A protein surface that mixes aromatic and aliphatic side chains with acids and bases poses a problem of fit: a partner must cover the nonpolar parts without leaving the polar groups among them unsatisfied. Such a site, spanning helices, strands and loops, was presented here to a nanobody by a PD(D/E)XK endonuclease domain-containing protein from Alphaproteobacteria. All structures and binding effects were computed, and none was measured.

The target sequence was: MNRNAVISLGLARGFNAFLPVYDDGIDFILHSEAEGLLRKVQLKSRWTIDHKYTGRDIWIAFPIQAEWYLMPHDTMLELARRFGITDTGSWRDRGIYSKPRPSKELIAACAPWQFGPGRCCRGRDGTVRN

The starting nanobody was: QVQLQESGGGLVQPGGSLRLSCAASGLTLSDYSVGWFRQAPGKEREFVAMIGKGTSFTDYADSVKGRFTISRDNGKNTVYLQMDSLKPEDTAVYYCAAAKDAGPFGFRASVYDSWGQGTQVTVSS

Predicted complex (target, then binder):
């Protein structure tokens, strides 16, 4: 269900979606035909960084309070260093950190990466169309 | 009123280099995502490169990856595009643009609110 939600958002923003035959840390690919760009996407149920995604040009799709975000993993790791998250035991010991309730400061830093419906999904008077 | 001004364009031989600058007034560029786009005669404007606000994220069109480098100098309120190994197909008017919130869509011209006037780059033998 979460995969279908993110794919539907991608379609509304002019992407197509492709499922890889072999799962190598990529749940799906978003392709913008108009711009000829690919986004390798890993879906997570919450804000998550994982050493195995580092340096691979992988984007993380994750929700915060019913809002979806699409962010480069390595950008999320940069933020994690800024907020001291990479000093935690879970990161040092396992190379994984997952945040079910991000701080307001972390949410603010993620805000530009919101992956919501495009303007075509708003009504004429500013209401969201269903 | 926001104003973006490109500079550094010119005529250069194939294989040469240029550095474009995008200087801003009326806004603090460190608070914006900044993109470079280009348009050759008879073609649609195309994405070149962008640098995200608040992080070190950069993105490049495949055609320029490895040859072009975007950077910013917040002390000068300026964004640069270093263009190396220039080819005739890089000939175009280059525009800088600024967006408050480009997010995952910084390769799309439609997310940019402010645009410069453009600077001509010509790569010819």
């Amino acid at each position: 269900m979460n995969r279908n939600a993110v794919i539907s958002l991608g379609l509304a923003r002019g992407f197509n979606a492709f499922l890889p035959v072999y799962d190598d840390g990529i749940d799906f690919i978003l392709h913008s035909e108009a711009e000829g760009l690919l986004r390798k996407v890993q879906l997570k149920s919450r804000w998550t960084i994982d050493h195995k995604y580092t340096g691979r040009d992988i984007w993380i799709a994750f929700p915060i309070q019913a809002e979806w975000y699409l962010m480069p993993h390595d950008t999320m790791l940069e933020l994690a260093r800024r907020f001291g998250i990479t000093d935690t035991g879970s990161w040092r010991d396992r190379g994984i950190y997952s945040k079910p309730r991000p701080s307001k400061e972390l949410i603010a830093a993620c805000a530009p990466w919101q992956f919501g419906p495009g303007r075509c999904c708003r009504g004429r008077d500013g209401t969201v169309r269903n | 009123q926001v104003q973006l001004q490109e500079s550094g364009g010119g005529l250069v031989q194939p294989g040469g280099s240029l550095r474009l600058s995008c200087a801003a007034s009326g806004l603090t560029l460190s608070d914006y995502s900044v993109g470079w786009f280009r348009q050759a005669p008879g073609k649609e404007r195309e994405f070149v490169a962008m640098i995200g606000k608040g992080t070190s994220f950069t993105d490049y069109a495949d055609s320029v990856k490895g040859r072009f480098t975007i950077s910013r100098d917040n002390g000068k309120n300026t964004v640069y595009l270093q263009m190396d190994s220039l080819k005739p197909e890089d000939t175009a008017v280059y525009y800088c643009a600024a967006a408050k919130d480009a997010g995952p869509f910084g390769f799309r011209a439609s997310v940019y609110d402010s645009w410069g006037q453009g600077t001509q780059v010509t790569v010819s033998s």

Residues were numbered sequentially along each chain, without an antibody numbering scheme. The nanobody first engaged the target through its CDR2 and CDR3 loops. Each mutant was compared with the parent sequence, the best design at that point, and mutations always refer to the nanobody.

The CDR3 mutations G103->W, F105->L and F107->T together made predicted binding far weaker. In the parent, F105 lay against target R13, F15 and F115, F107 against target F15, E35 and L37, and G103 only grazed target P112 and W113. The mutant could not be placed reliably. Lost aromatic surface and added bulk at the glycine were both plausible causes.

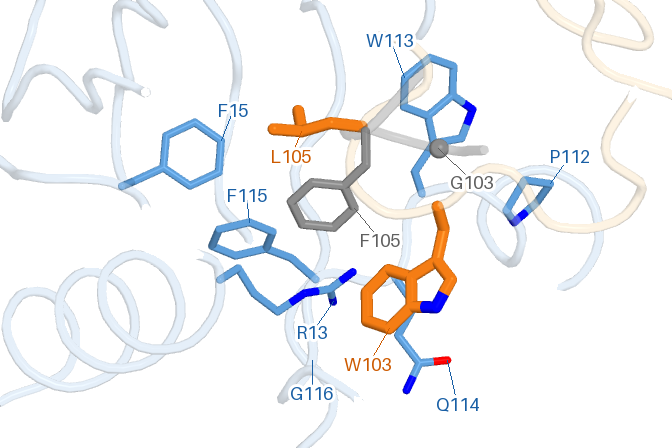
G103->W and F105->L are overlaid on the parent pose near target F15, W113 and F115, with old side chains gray, new ones orange and target residues blue. Here and below, any dashes link polar atoms that lie close in one sampled model; the text counts only contacts that most of the models share.

With F107->Y alone, predicted affinity was lower. The tyrosine kept the contacts with target F15, E35 and L37, but the pose shifted, and neighboring binder R108 lost its salt bridge to target E35 and its hydrogen bond to the backbone of target R13. In this parent, accommodating a hydroxyl apparently came at the expense of the polar bonds next door.

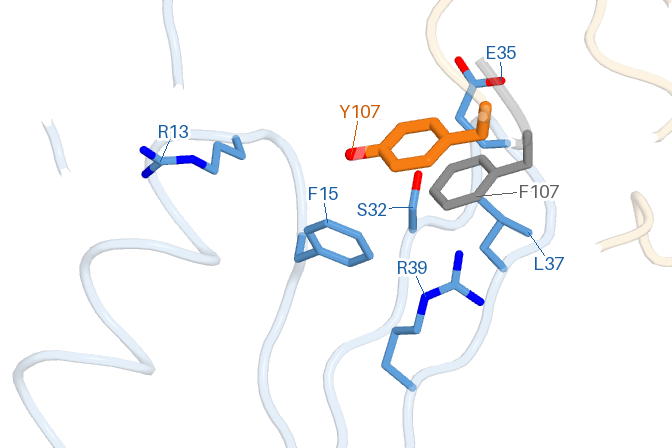
F107->Y is shown with target R13, F15, E35 and L37.

Combining G103->N, F105->I and F107->N caused the modelled interface to deteriorate sharply. Again the glycine and the two CDR3 phenylalanines had been replaced together, and no dependable binding geometry emerged. A small polar amide is a poor substitute for a phenyl ring beside target F15 and L37, although its share of the loss could not be isolated.

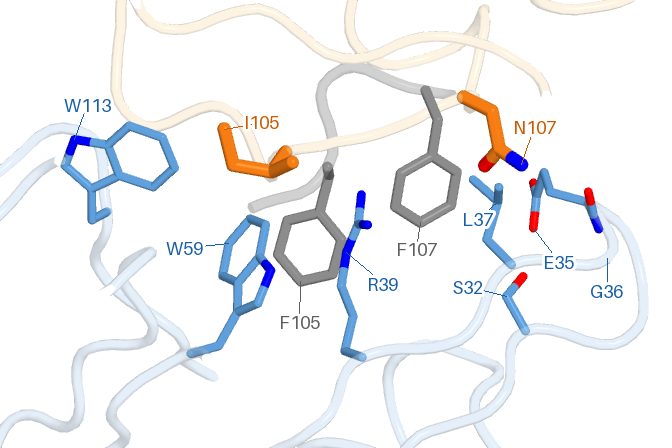
F105->I and F107->N are overlaid on the parent pose near target E35, L37 and W113.

The CDR2 mutant F57->Y was expected to be a much weaker binder. Either ring rested against target W59, P72 and W113, but the pose moved, bringing binder P104 against target F115. The contacts alone did not explain so large a penalty. One inference was that this nonpolar patch had little room, or no good partner, for a hydroxyl.

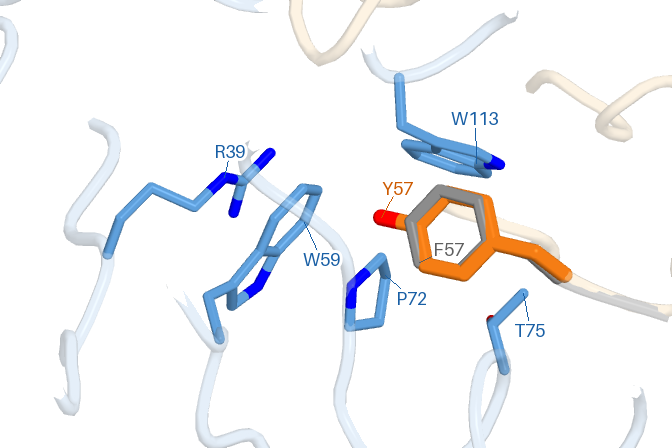
F57->Y is shown among target W59, P72 and W113.

Predicted binding was stronger with D101->E and P104->W in CDR3. Proline had touched target L70 and W113, whereas the broad indole reached target R13, W59, W113 and F115 and hydrogen-bonded to the backbone of Q114. Binder E101 only skimmed target P112, which the aspartate had contacted more fully.

As the pose shifted, binder F105 left target R13 and F115, but T55 reached target E78. The framework also joined in, with F47 against target L37 and D62 bonded backbone to backbone with target G36. The wider coverage probably helped, though neither mutation was tested alone. This mutant became the parent sequence.

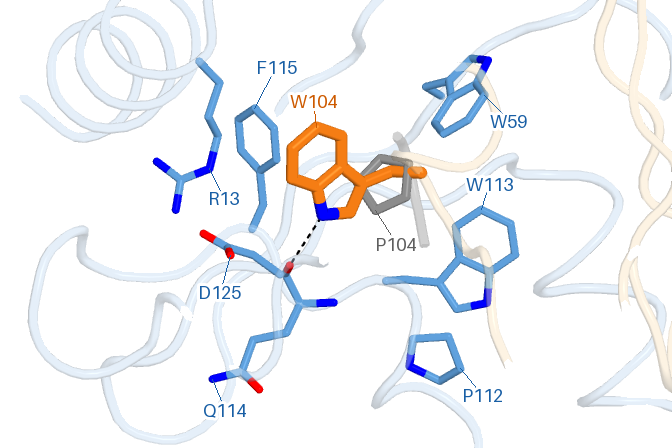
P104->W is shown with target R13, W59, W113, Q114 and F115.

The modelled interface improved with G52->E in CDR2. Glycine had made no lasting contact, while glutamate lay against target W113, presumably through its methylene groups. Binder W104 also rearranged, exchanging target R13 and the Q114 bond for R39, L70 and a backbone hydrogen bond with P112, and binder T55 left target E78. The gain may have come from filling space beside W113 or from reseating CDR3. E52 was carried forward.

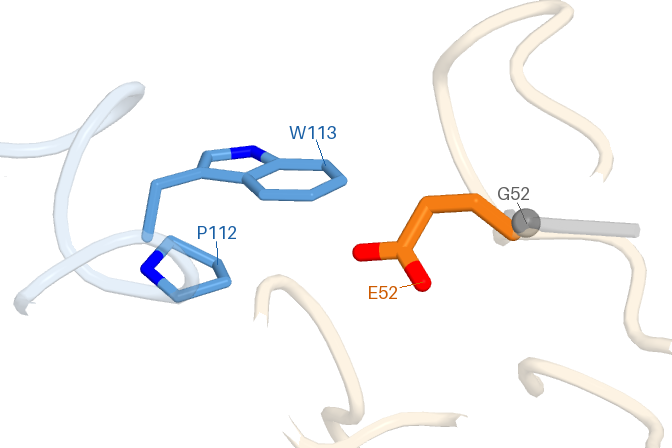
G52->E is shown beside target P112 and W113.

For A102->Y with F107->H in CDR3, predicted affinity was far lower. A102 had been at the fringe of target P112, and F107 had covered target F15, E35 and L37. The mutant had no trustworthy placement, so crowding by the tyrosine could not be distinguished from a mismatch of the smaller, more polar imidazole.

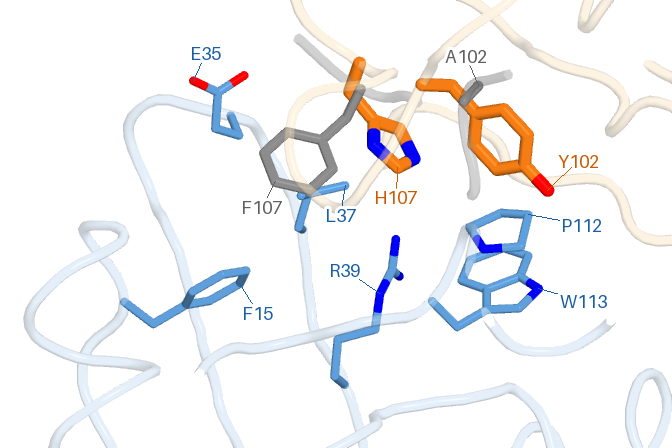
A102->Y and F107->H are shown with target F15, E35, L37 and P112.

S56->G in CDR2 weakened predicted binding. The serine had hydrogen-bonded to target E78 through its backbone and its hydroxyl, a natural donor for a carboxylate. Glycine held no steady contact, and new interactions of binder R108 with target G123 and R124 did not make up the difference.

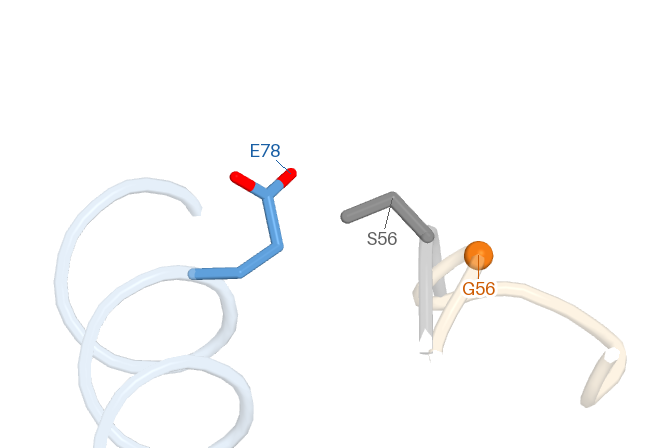
S56->G is shown beside target E78.

At the same position, S56->V also gave an expected weaker binder. Valine preserved the backbone bond to target E78 but had no hydroxyl to offer, while binder F105 gained contact with target R119. Taken with the glycine result, this suggested that the serine side chain itself mattered.

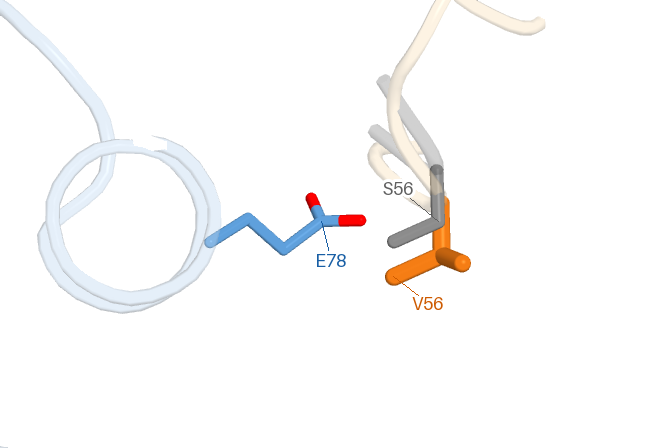
S56->V is shown next to target E78.

The modelled interface deteriorated greatly with E52->L and T55->D in CDR2 and R108->D in CDR3. Leucine still met target W113, but D55 lost the threonine's contact with target T75. D108 gave up the salt bridge to target E35 and the bond to the R13 backbone, and merely brushed target R122.

In the shifted pose, binder G54 lost target R82 and S56 traded target E78 for T75, while W104 returned to target R13 and Q114. Placing carboxylates near the acidic E35 and E78 of the target may have caused repulsion, but no single mutation could be blamed.

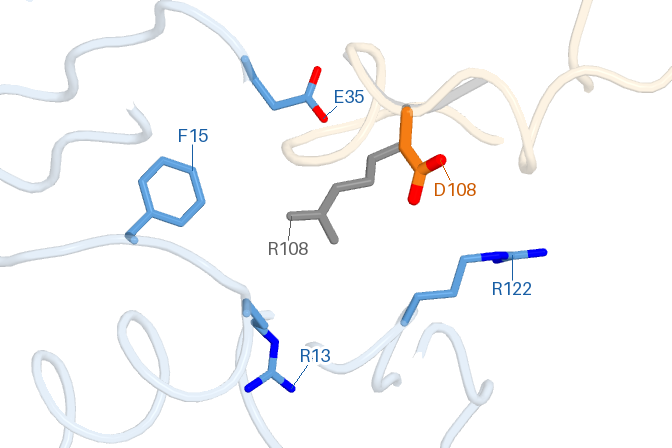
R108->D is shown with target R13, E35 and R122.

T55->V in CDR2, with W104->V and F107->Y in CDR3, raised predicted affinity. V55, similar in shape to threonine but nonpolar, extended the contact from target T75 to E78 and L79 along the helix. V104 relinquished target F15, R39 and W59 but kept L70, W113, F115 and the backbone bond to P112. Binder F105 gained target F115 and R119.

Y107 retained the partners of the phenylalanine, and binder R108 again lost its salt bridge to target E35. Since F107->Y had been unfavorable alone in the starting design, either the valines outweighed its cost or the altered surroundings suited it better. All three mutations entered the parent sequence.

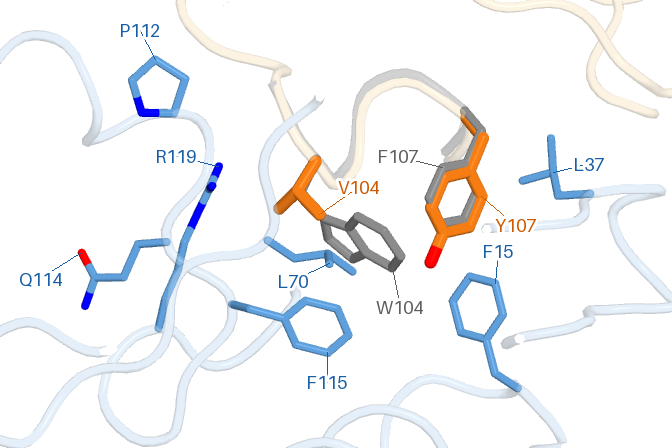
W104->V and F107->Y are shown with target F15, L37, L70, P112 and F115.

F105->G in CDR3 left predicted binding essentially unchanged. The ring had touched target R13, F115, R119 and C121, and glycine maintained none of these contacts. Why their removal cost so little was unclear, but a well-connected residue had proved dispensable in this setting. The parent kept F105.

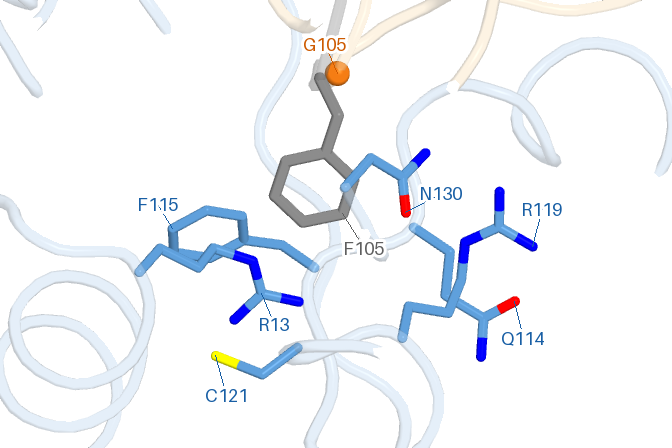
F105->G is shown near target R13, F115, R119 and C121.

A far weaker binder was expected from G103->W, V104->M and V111->W, all in CDR3. V104 had sat against target L70, W113 and F115, G103 lay at the edge of target P112 and W113, and V111 had no steady contact. No reliable complex was obtained. As tryptophan had been accommodated at 104, size there seemed a less likely cause than crowding or loop distortion from the other changes.

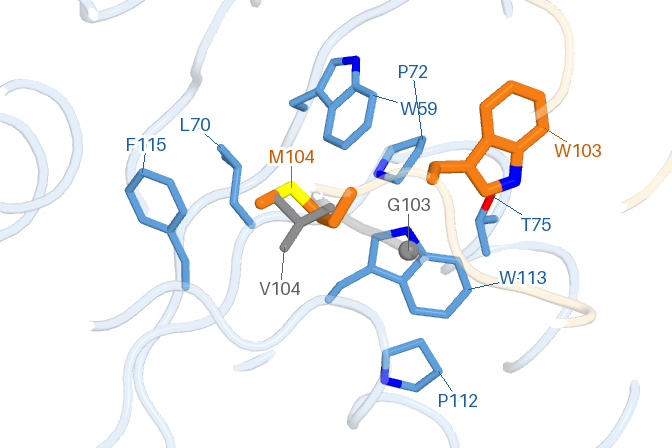
G103->W and V104->M are shown with target L70, P112, W113 and F115.

Predicted affinity was about the same with G54->Y in CDR2 and E101->Q and S110->R in CDR3. Y54 kept the hydrogen bond to target R82, which used the binder backbone, and Q101 still met target P112. Where serine had only grazed target R122, R110 bonded to the backbone of target R124. Binder A102 gained a bond to target R119, while E52 lost target W113. These exchanges brought no net benefit, and the parent was retained.

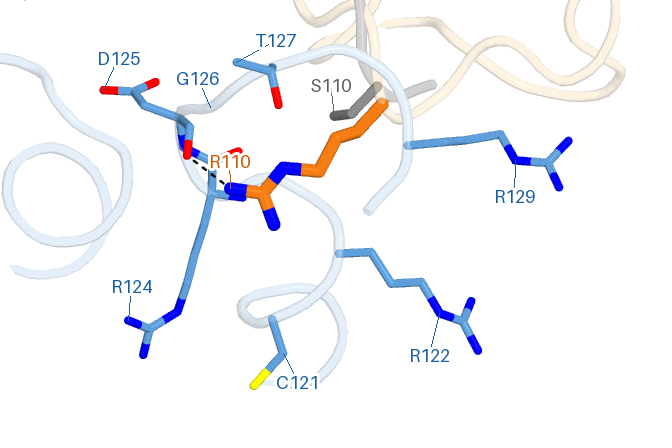
S110->R is shown near target R122, R124 and D125.

The CDR2 reversion E52->G made predicted binding weaker. Contact with target W113 disappeared, and a new one between binder D62 and target L37 did not compensate. Glutamate had now been favored over glycine in two backgrounds, though a role for its charge remained unproven.

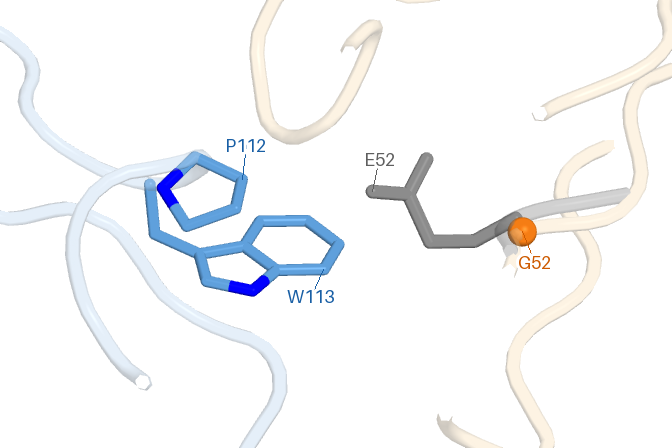
E52->G is shown beside target P112 and W113.

With V104->G, S110->A and D113->I in CDR3, the modelled interface deteriorated. G104 kept the backbone bond to target P112 but vacated target L70, W113 and F115. Binder F105 also lost target F115, and R108 its bond to target R13. Since binder positions 110 and 113 made little or no contact before or after, the missing valine side chain was the likeliest explanation.

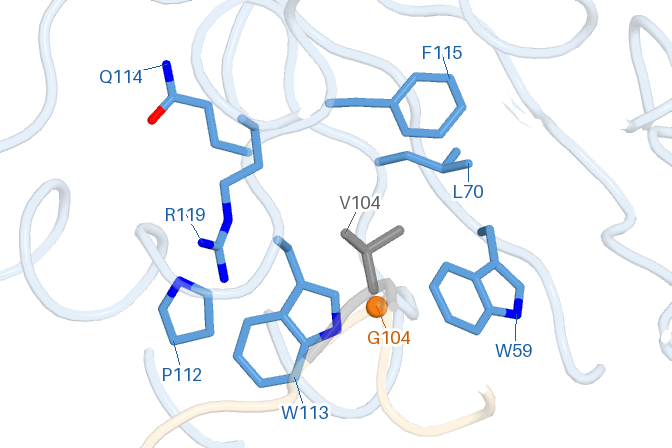
V104->G is shown with target L70, P112, W113 and F115.

The CDR2 combination E52->Y, S56->A and F57->D gave much lower predicted affinity. Y52 still touched target W113, but A56 kept only the backbone bond to target E78. Binder D57 hydrogen-bonded to target T75 and abandoned W59, P72 and W113. Elsewhere, binder D62 gained target L37 and F105 lost target R119. Exchanging a ring for a charge at a nonpolar patch probably compounded the loss of the serine hydroxyl.

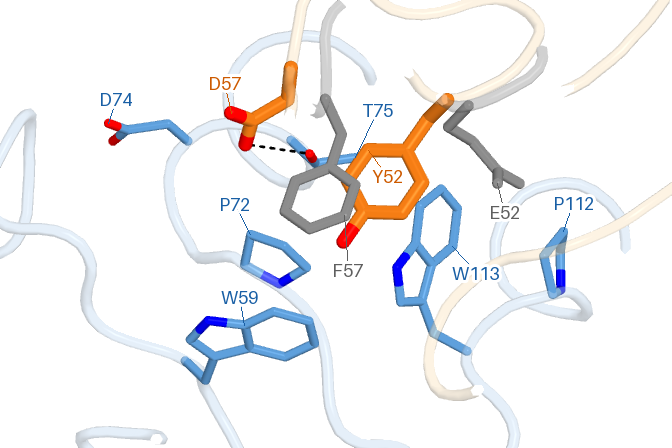
E52->Y and F57->D are shown with target W59, P72, T75 and W113.

The best design overall carried G52->E, T55->V, D101->E, P104->V and F107->Y. Its interface was modelled with confidence, and its predicted binding was far stronger than that of the starting nanobody.

Its sequence was: QVQLQESGGGLVQPGGSLRLSCAASGLTLSDYSVGWFRQAPGKEREFVAMIEKGVSFTDYADSVKGRFTISRDNGKNTVYLQMDSLKPEDTAVYYCAAAKEAGVFGYRASVYDSWGQGTQVTVSS

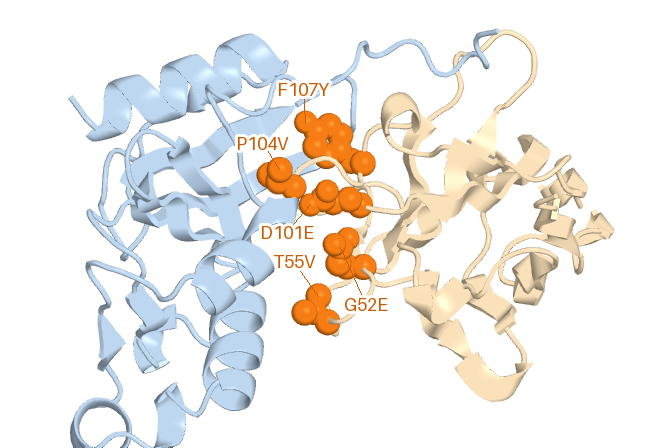
The final complex is shown with the target pale blue, the binder pale orange and the side chains that differ from the start as orange spheres.

The predictions favored a binder that covered the nonpolar surface around target W113, using phenylalanine at 57, glutamate rather than glycine at 52, and a hydrophobic side chain at 104, where valine sufficed. Along the target helix they favored a serine hydroxyl at 56 for E78, with valine at 55 accompanying a gain. A phenylalanine or tyrosine at binder 107 covered target F15 and L37 in every retained design. Polar links from binder G54, D59, D62, K65 and R108 to target R82, R39, G36, D57 and R13, respectively, completed the final interface, while the ring at binder 105 appeared optional.

The computed results argued against tyrosine at binder 57 and against removing the hydroxyl at 56. With less certainty, because the mutations came in groups, they also disfavored aspartate at 55, 57 or 108, glycine at 104, small polar residues at 107, and replacement of G103.